Reading the interface between a nanobody and a DUF4286 family protein

An aspartate on one of the target's helices sits within a cluster of hydrogen bonds from a single loop of the binder. The target is a DUF4286 family protein from Bacteroidia, possibly one domain of it, and the binder is a nanobody. Every structure here is computed, and the effect of each edit is inferred from those models rather than measured.

Target sequence: MYLFNASFYIEENDILAWNSWVRGEFLPRVEEASGGLKGEQYEVISSRAGSMRIFSIQWRCVEEELDILDKAVAEQLGNYQAQGADPSTWFCSIMKML

Starting nanobody: QVQLQESGGGLVQTGGSLRLSCKASGRDFKFYGMAWSRQAPGKQREFVASISPFGGYTYYSGSVKGRFTVSRDNAKETVYLQMNDLKPEDSAVYYCAARHISGGGRGEEFYQYWGRGTQVTVSS

A model of the two together, with the target as the first chain:
């Protein structure tokens, strides 16, 4: 089992719009492209990146699903970037469950 | 755990092209985000391009966007940098690196393994 993670650094004033996009577009479109994988959304409440809040969206998956998640998430992050988002404010990582 | 070896550098005239390769040895290449950085004499190393573990996302510095293309072949455990329309300012040692993350222009704080580098020299 693996965990595909996307982390975001979001300015306070952008939180409502970002969350609306995540819930209304990002998560549903990744679920559709991945054959039903659902992302779980978290906030890192113990620290901040300056004035930014830090969020994590995580998909639990098997190894064979990592390819399609990498591509599905990247497509939505490309759409996010096309709307003016700064690509330095997010990153992805892959974790193996022990 | 991952050893990286760059190749394909050399001398090229302004406007020319080169294709760099970075061969990985070790386990789990497909789980790493990969990046290219470069360093000219007397300057700090700078980010060039990055690619996600399965190639879904690529990112380029502003100085190379539109001229360079990063790609990977996980079956061959190799990452590539196609460099077109080369300029003297592109002259540097180019390094391949493996990262535990992928995505935007995040800095080098996540680089785990580095190659030895390959020299690219662009003559006017």

Residues are numbered sequentially along each chain, without an antibody numbering scheme. The aspartate is the target's Asp70, and it bonds to the side chain of Ser52 and the backbone of Phe54, Gly55 and Gly56 in the binder's CDR2 loop. CDR1 lies by the target's Tyr2, Glu63 and Leu66, while CDR3 meets a target strand at Phe91 and Cys92. Each trial edits the current lead, which at first is the starting nanobody.

Trial 1 evaluates glutamine in place of Gly56, glutamate in place of His100 and tyrosine in place of Gly105. This binder is predicted to bind far more weakly than the current lead. The two CDR3 positions originally only graze the target, while the Gly56 backbone bonds to its Asp70. The variant has no reliable pose, so the cause stays open.

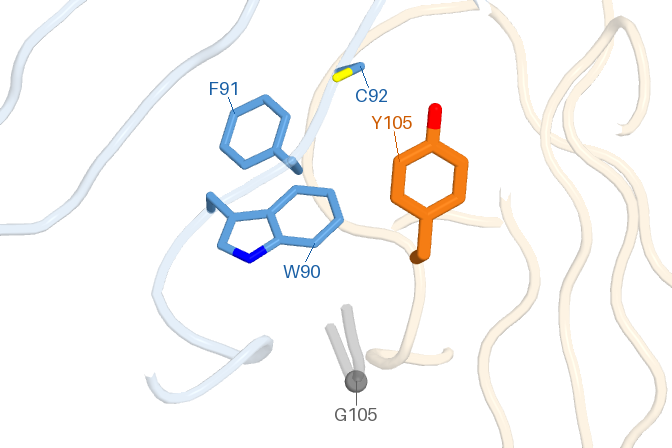
Tyrosine in place of Gly105, laid onto the earlier pose near the target's Trp90, Phe91 and Cys92, with the old residue gray, the new one orange and the target blue. In every panel, a dashed line is a polar contact in that particular model; the discussion ignores those that don't recur across predictions.

Should trial 2's edits be made, with tyrosine in place of Phe54, asparagine in place of Tyr57 and arginine in place of Ser102, predicted recognition deteriorates sharply. In the current lead, Phe54 lies against the target's helix, Tyr57 rests on its Trp90, and Ser102 pairs backbone to backbone with its Cys92. The model cannot place the variant with confidence, and no single edit can be blamed.

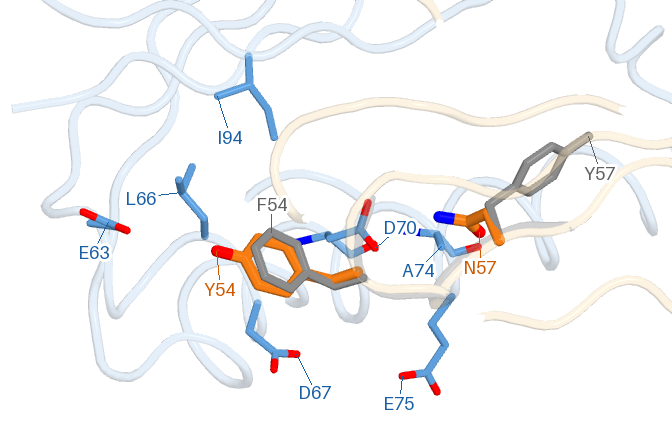
Tyrosine in place of Phe54 and asparagine in place of Tyr57, laid onto the earlier pose near the target's Leu66, Asp67, Asp70 and Ala74.

In trial 3, asparagine in place of Ile101 renders the modelled binder less sticky. This CDR3 isoleucine leans on the target's Phe91. No dependable pose emerges, but a polar amide is plausibly a poor substitute for hydrocarbon against an aromatic ring.

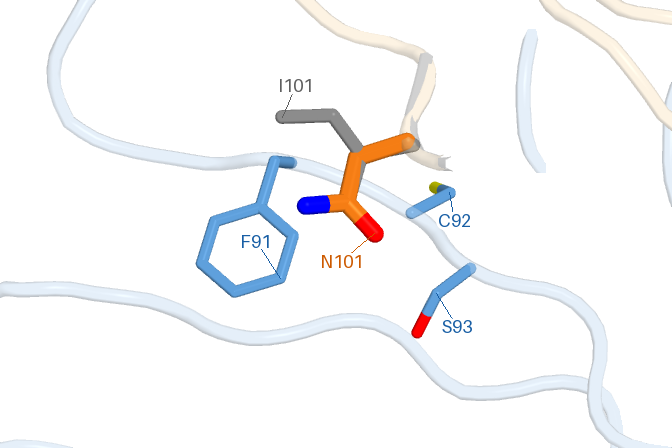
Asparagine in place of Ile101, with the target's Phe91, Cys92 and Ser93.

Trial 4 concerns tyrosine in place of Phe54, leucine in place of Tyr59 and threonine in place of Arg106: predicted binding improves, and this becomes the current lead. Tyr54 keeps the old packing on the target's Leu66, Asp67 and Asp70. Leu59 only brushes the target's Pro87, where tyrosine packed, and Thr106 loses a faint touch on its Ser88. The binder's Gly104 gains a backbone bond to Pro87, so the benefit may be indirect, and no one edit can claim it.

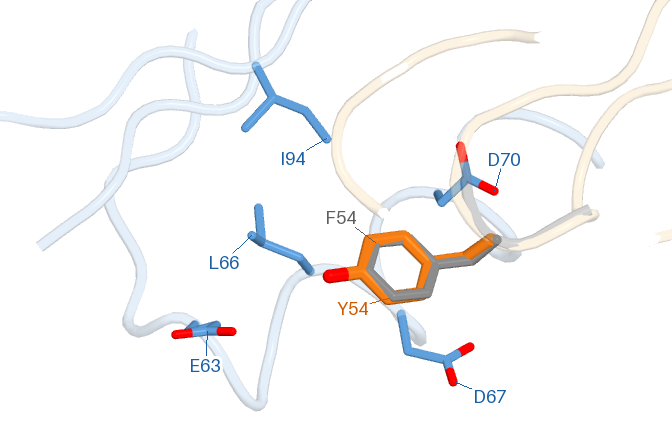
Tyrosine in place of Phe54, with the target's Glu63, Leu66, Asp67, Asp70 and Ile94.

Here is the takeaway for trial 5, with asparagine in place of Lys30, tyrosine in place of Gly56 and phenylalanine in place of Tyr57: predicted binding deteriorates greatly. CDR1 loses its salt bridge to the target's Glu63, while Phe57 stays on the target's Trp90. Tyr56 finds new contacts with the target's Asp67 and Lys71, but the binder's Gly55 and position 56 both lose their backbone bonds to Asp70. The new contacts apparently do not repay these losses.

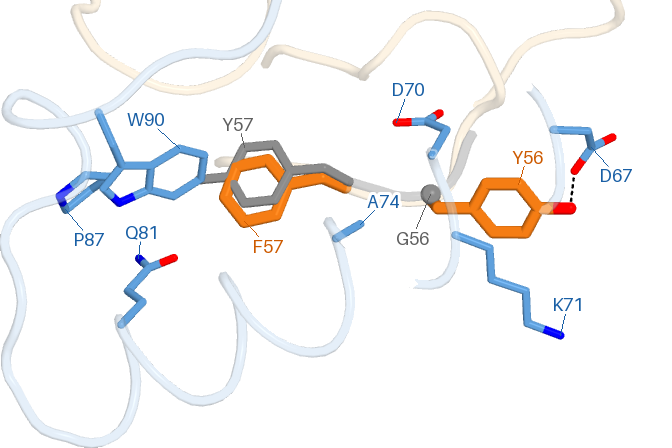
Tyrosine in place of Gly56 and phenylalanine in place of Tyr57, with the target's Asp67, Asp70, Lys71 and Trp90.

Trial 6 evaluates glycine in place of Ser52, lysine in place of Leu59 and alanine in place of Ser102. This binder is expected to bind much more weakly than the current lead. Glycine has no hydroxyl to offer the target's Asp70, whereas alanine could in principle keep the backbone bond to its Cys92. That makes position 52 a suspect, though there is no trustworthy pose to check.

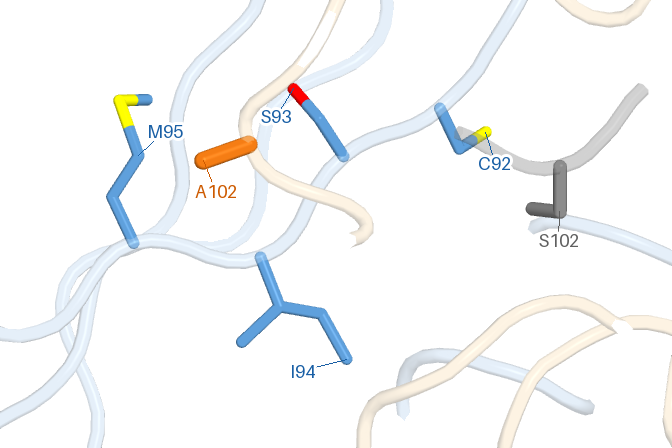
Alanine in place of Ser102, laid onto the earlier pose beside the target's Cys92, Ser93 and Ile94.

With trial 7's tyrosine in place of Ser52 and phenylalanine in place of Tyr57, predicted recognition falls steeply. A large ring may not fit where serine reaches the target's Asp70, and position 57 loses its hydroxyl near the target's Trp90. The pose is too uncertain to separate these possibilities.

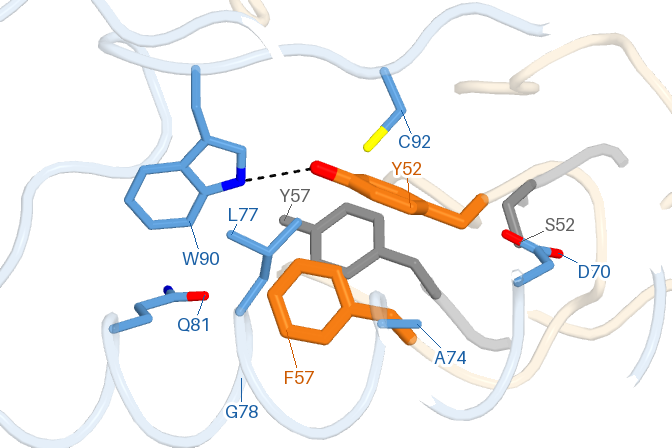
Tyrosine in place of Ser52 and phenylalanine in place of Tyr57, with the target's Asp70, Ala74, Leu77 and Trp90.

In trial 8, tyrosine in place of Phe31 makes the binder less sticky in the prediction. The CDR1 phenylalanine nestles against the target's Tyr2, Glu63 and Leu66. Tyrosine adds hydrogen bonds to Tyr2 and Glu63 but no longer packs on Glu63. A hydroxyl must shed water to enter an interface, and these bonds may not cover that cost.

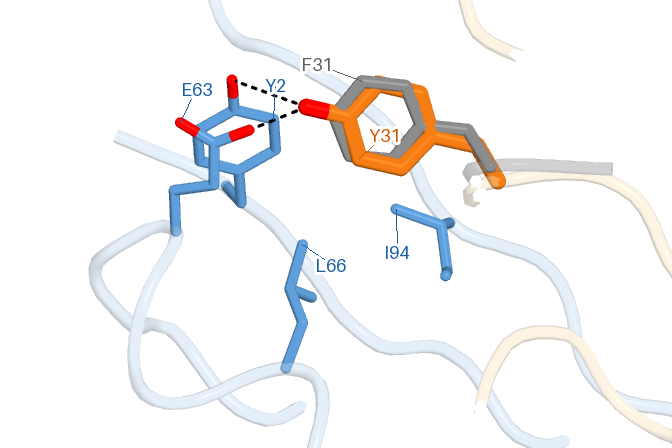
Tyrosine in place of Phe31, with the target's Tyr2, Glu63, Leu66 and Ile94.

Trial 9 concerns isoleucine in place of Lys30, lysine in place of Tyr54 and arginine in place of Gly104: computed binding worsens greatly. Lys54 takes over the salt bridge to the target's Glu63 from position 30, and Arg104 spreads over the target's Ser88, Trp90 and Phe91. The pose shifts, so the binder's Ser52 and Gly55 bond to the target's Asp67 instead of Asp70, and its Pro53 leaves the target's Ile94. This slippage probably outweighs the new contacts.

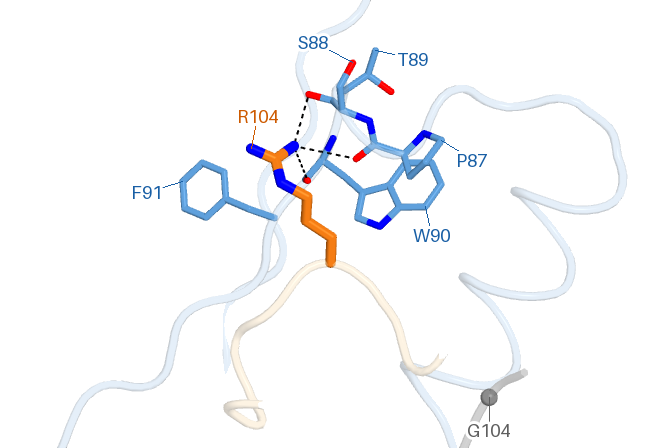
Arginine in place of Gly104, with the old binder laid onto the new pose by the target's Pro87, Ser88, Trp90 and Phe91.

The takeaway for trial 10, with threonine in place of Ser52, phenylalanine in place of Tyr57 and glutamine in place of Gly105, is that predicted binding drops a long way. Thr52 keeps the bond to the target's Asp70, Phe57 adds contact with its Ala74, and Gln105 reaches its Ser88 and Phe91. The binder's Gly104 loses its bond to the target's Pro87, but the contacts hardly explain so large a drop.

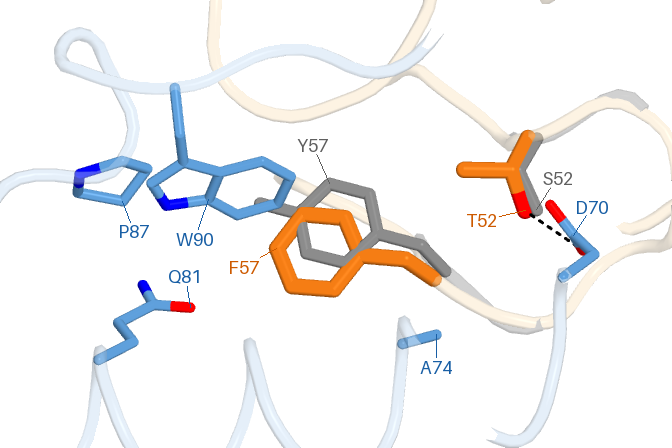
Threonine in place of Ser52 and phenylalanine in place of Tyr57, with the target's Asp70, Ala74 and Trp90.

Trial 11 evaluates tryptophan in place of Ser102. This binder is predicted to bind more strongly and becomes the current lead. The backbone bond to the target's Cys92 survives, and the indole now covers the target's Phe4, Cys92, Ser93 and Ile94. Burying this largely nonpolar patch likely explains the gain, even though the binder's Gly104 loses a backbone bond to the target's Trp90.

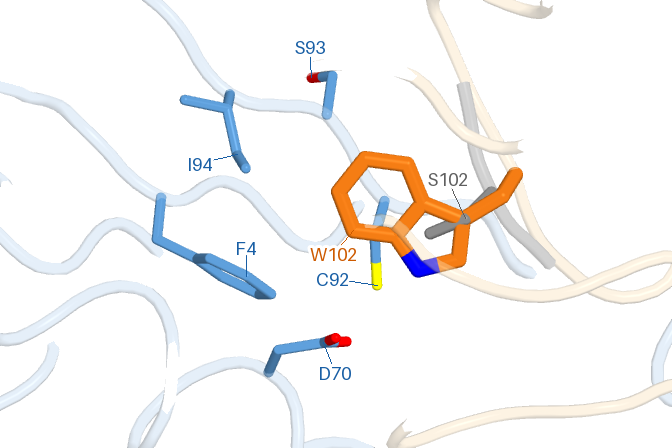
Tryptophan in place of Ser102, with the target's Phe4, Cys92, Ser93 and Ile94.

Should trial 12's edits be made, with isoleucine in place of Thr58 and isoleucine in place of Gly105, predicted recognition improves, and the variant takes over as the current lead. Position 58 has no lasting target contact before or after, while Ile105 settles on the target's Trp90 and Phe91. The binder's Tyr57 gains contact with the target's Leu77 and a hydrogen bond to Trp90. Its Gly104 switches its backbone bond from the target's Pro87 to Trp90, and its Gly56 releases the target's Asp70. The new hydrophobic packing is a plausible cause, but neither edit is tested alone.

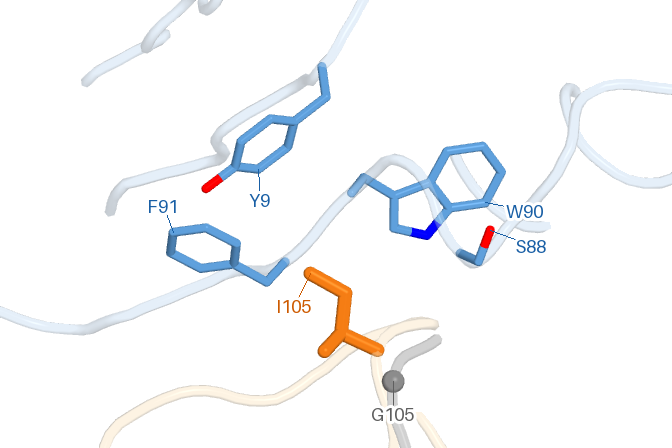
Isoleucine in place of Gly105, with the target's Tyr9, Ser88, Trp90 and Phe91.

In trial 13, asparagine in place of Ser52, arginine in place of Tyr57 and arginine in place of Gly103 render the modelled binder far less sticky. Tyr57 has been resting on the target's Ala74 and Leu77, and Gly103 skims its Trp90 and Phe91. Long charged side chains may suit these nonpolar surroundings poorly, and the link from position 52 to the target's Asp70 is also at risk. No credible pose is available to decide.

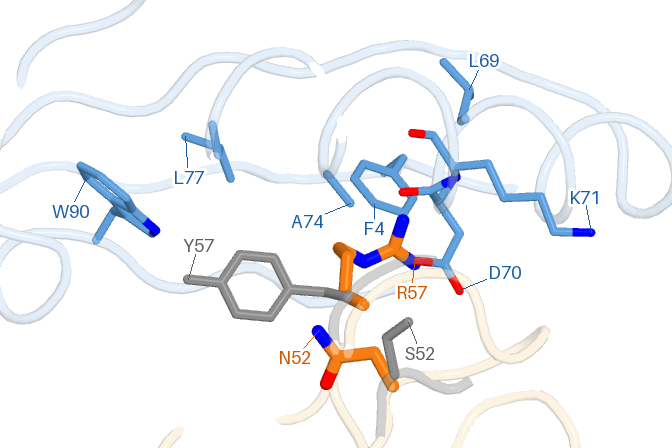
Asparagine in place of Ser52 and arginine in place of Tyr57, laid onto the earlier pose near the target's Asp70, Ala74, Leu77 and Trp90.

Trial 14 concerns valine in place of Ile101, isoleucine in place of Trp102 and aspartate in place of Gly104: predicted binding worsens sharply. Val101 still touches the target's Phe91, but Ile102 holds only its Cys92, giving up Phe4, Ser93 and Ile94. Asp104 exchanges the backbone bond to the target's Trp90 for contact with Pro87, and the binder's Ile105 also leaves Trp90. CDR3 seems to lose much of its grip.

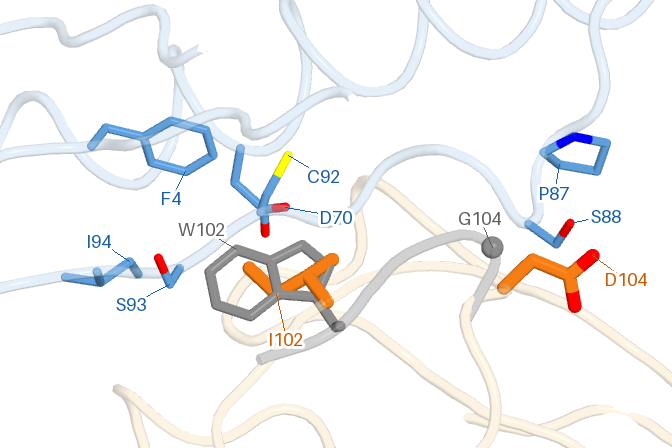
Isoleucine in place of Trp102 and aspartate in place of Gly104, with the target's Phe4, Pro87, Cys92, Ser93 and Ile94.

Here is the takeaway for trial 15, aspartate in place of Gly55: expected binding deteriorates. Asp55 keeps the backbone bond to the target's Asp70 and adds a salt bridge to its Lys71, while the binder's Tyr54 and Gly56 gain backbone bonds. These contacts do not explain the decline. The loop may need glycine's flexibility, or the new negative charge may sit too near Asp70.

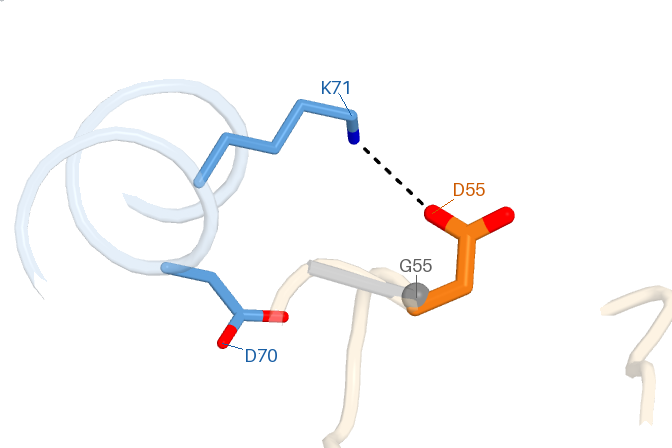
Aspartate in place of Gly55, with the target's Asp70 and Lys71.

Trial 16 evaluates tyrosine in place of Ile101 and tyrosine in place of Gly104. This binder is predicted to bind more weakly than the current lead. Tyr101 keeps the target's Phe91 and adds Ser93, while Tyr104 lies on its Pro87 and Ser88. As in trial 14, both position 104 and the binder's Ile105 let go of the target's Trp90, which suggests that a side chain at 104 unsettles this stretch of loop.

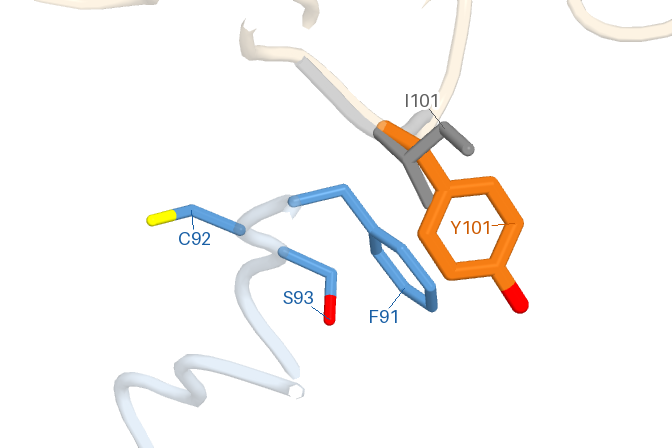
Tyrosine in place of Ile101, with the target's Phe91, Cys92 and Ser93.

The best design overall comes from trial 12 and carries Tyr54, Ile58, Leu59, Trp102, Ile105 and Thr106. It is predicted to bind far better than the starting nanobody, with a confidently modelled interface.

Final nanobody: QVQLQESGGGLVQTGGSLRLSCKASGRDFKFYGMAWSRQAPGKQREFVASISPYGGYILYSGSVKGRFTVSRDNAKETVYLQMNDLKPEDSAVYYCAARHIWGGITGEEFYQYWGRGTQVTVSS

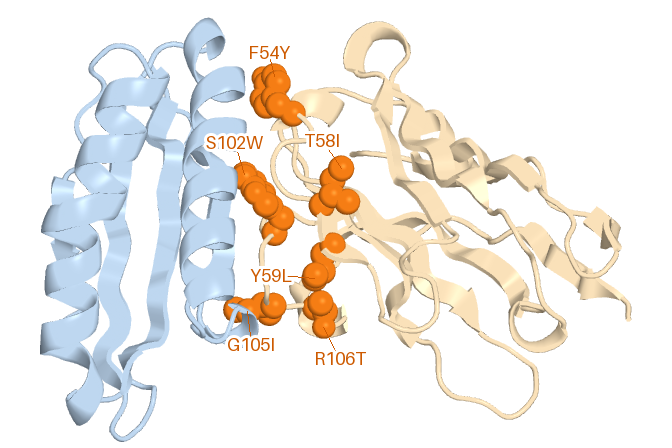
The whole final complex, with the target pale blue, the binder pale orange and the side chains that differ from the start shown as orange spheres.

Along the target's helix, the predictions favor a binder that keeps CDR2 centered on Asp70, with serine at 52, an aromatic ring at 54 and glycine at 55. Tyrosine at 57 covers the target's Ala74 and Leu77 and bonds to its Trp90. In CDR1, they favor lysine at 30 opposite the target's Glu63 and phenylalanine at 31 against its Tyr2 and Leu66. Every variant altering Lys30, Ser52 or Tyr57 fares much worse, although each also carries other edits.

On the target's strands, the predictions favor hydrophobic side chains on a CDR3 that keeps its backbone bonds to Cys92 and Trp90. That means isoleucine at 101 against Phe91, tryptophan at 102 over Phe4 and Ile94, glycine at 104, and probably isoleucine at 105 against Trp90 and Phe91. They disfavor an amide at 101, a hydroxyl on the ring at 31, an acid at 55, and extra contacts that come at the price of pulling either loop off its existing bonds.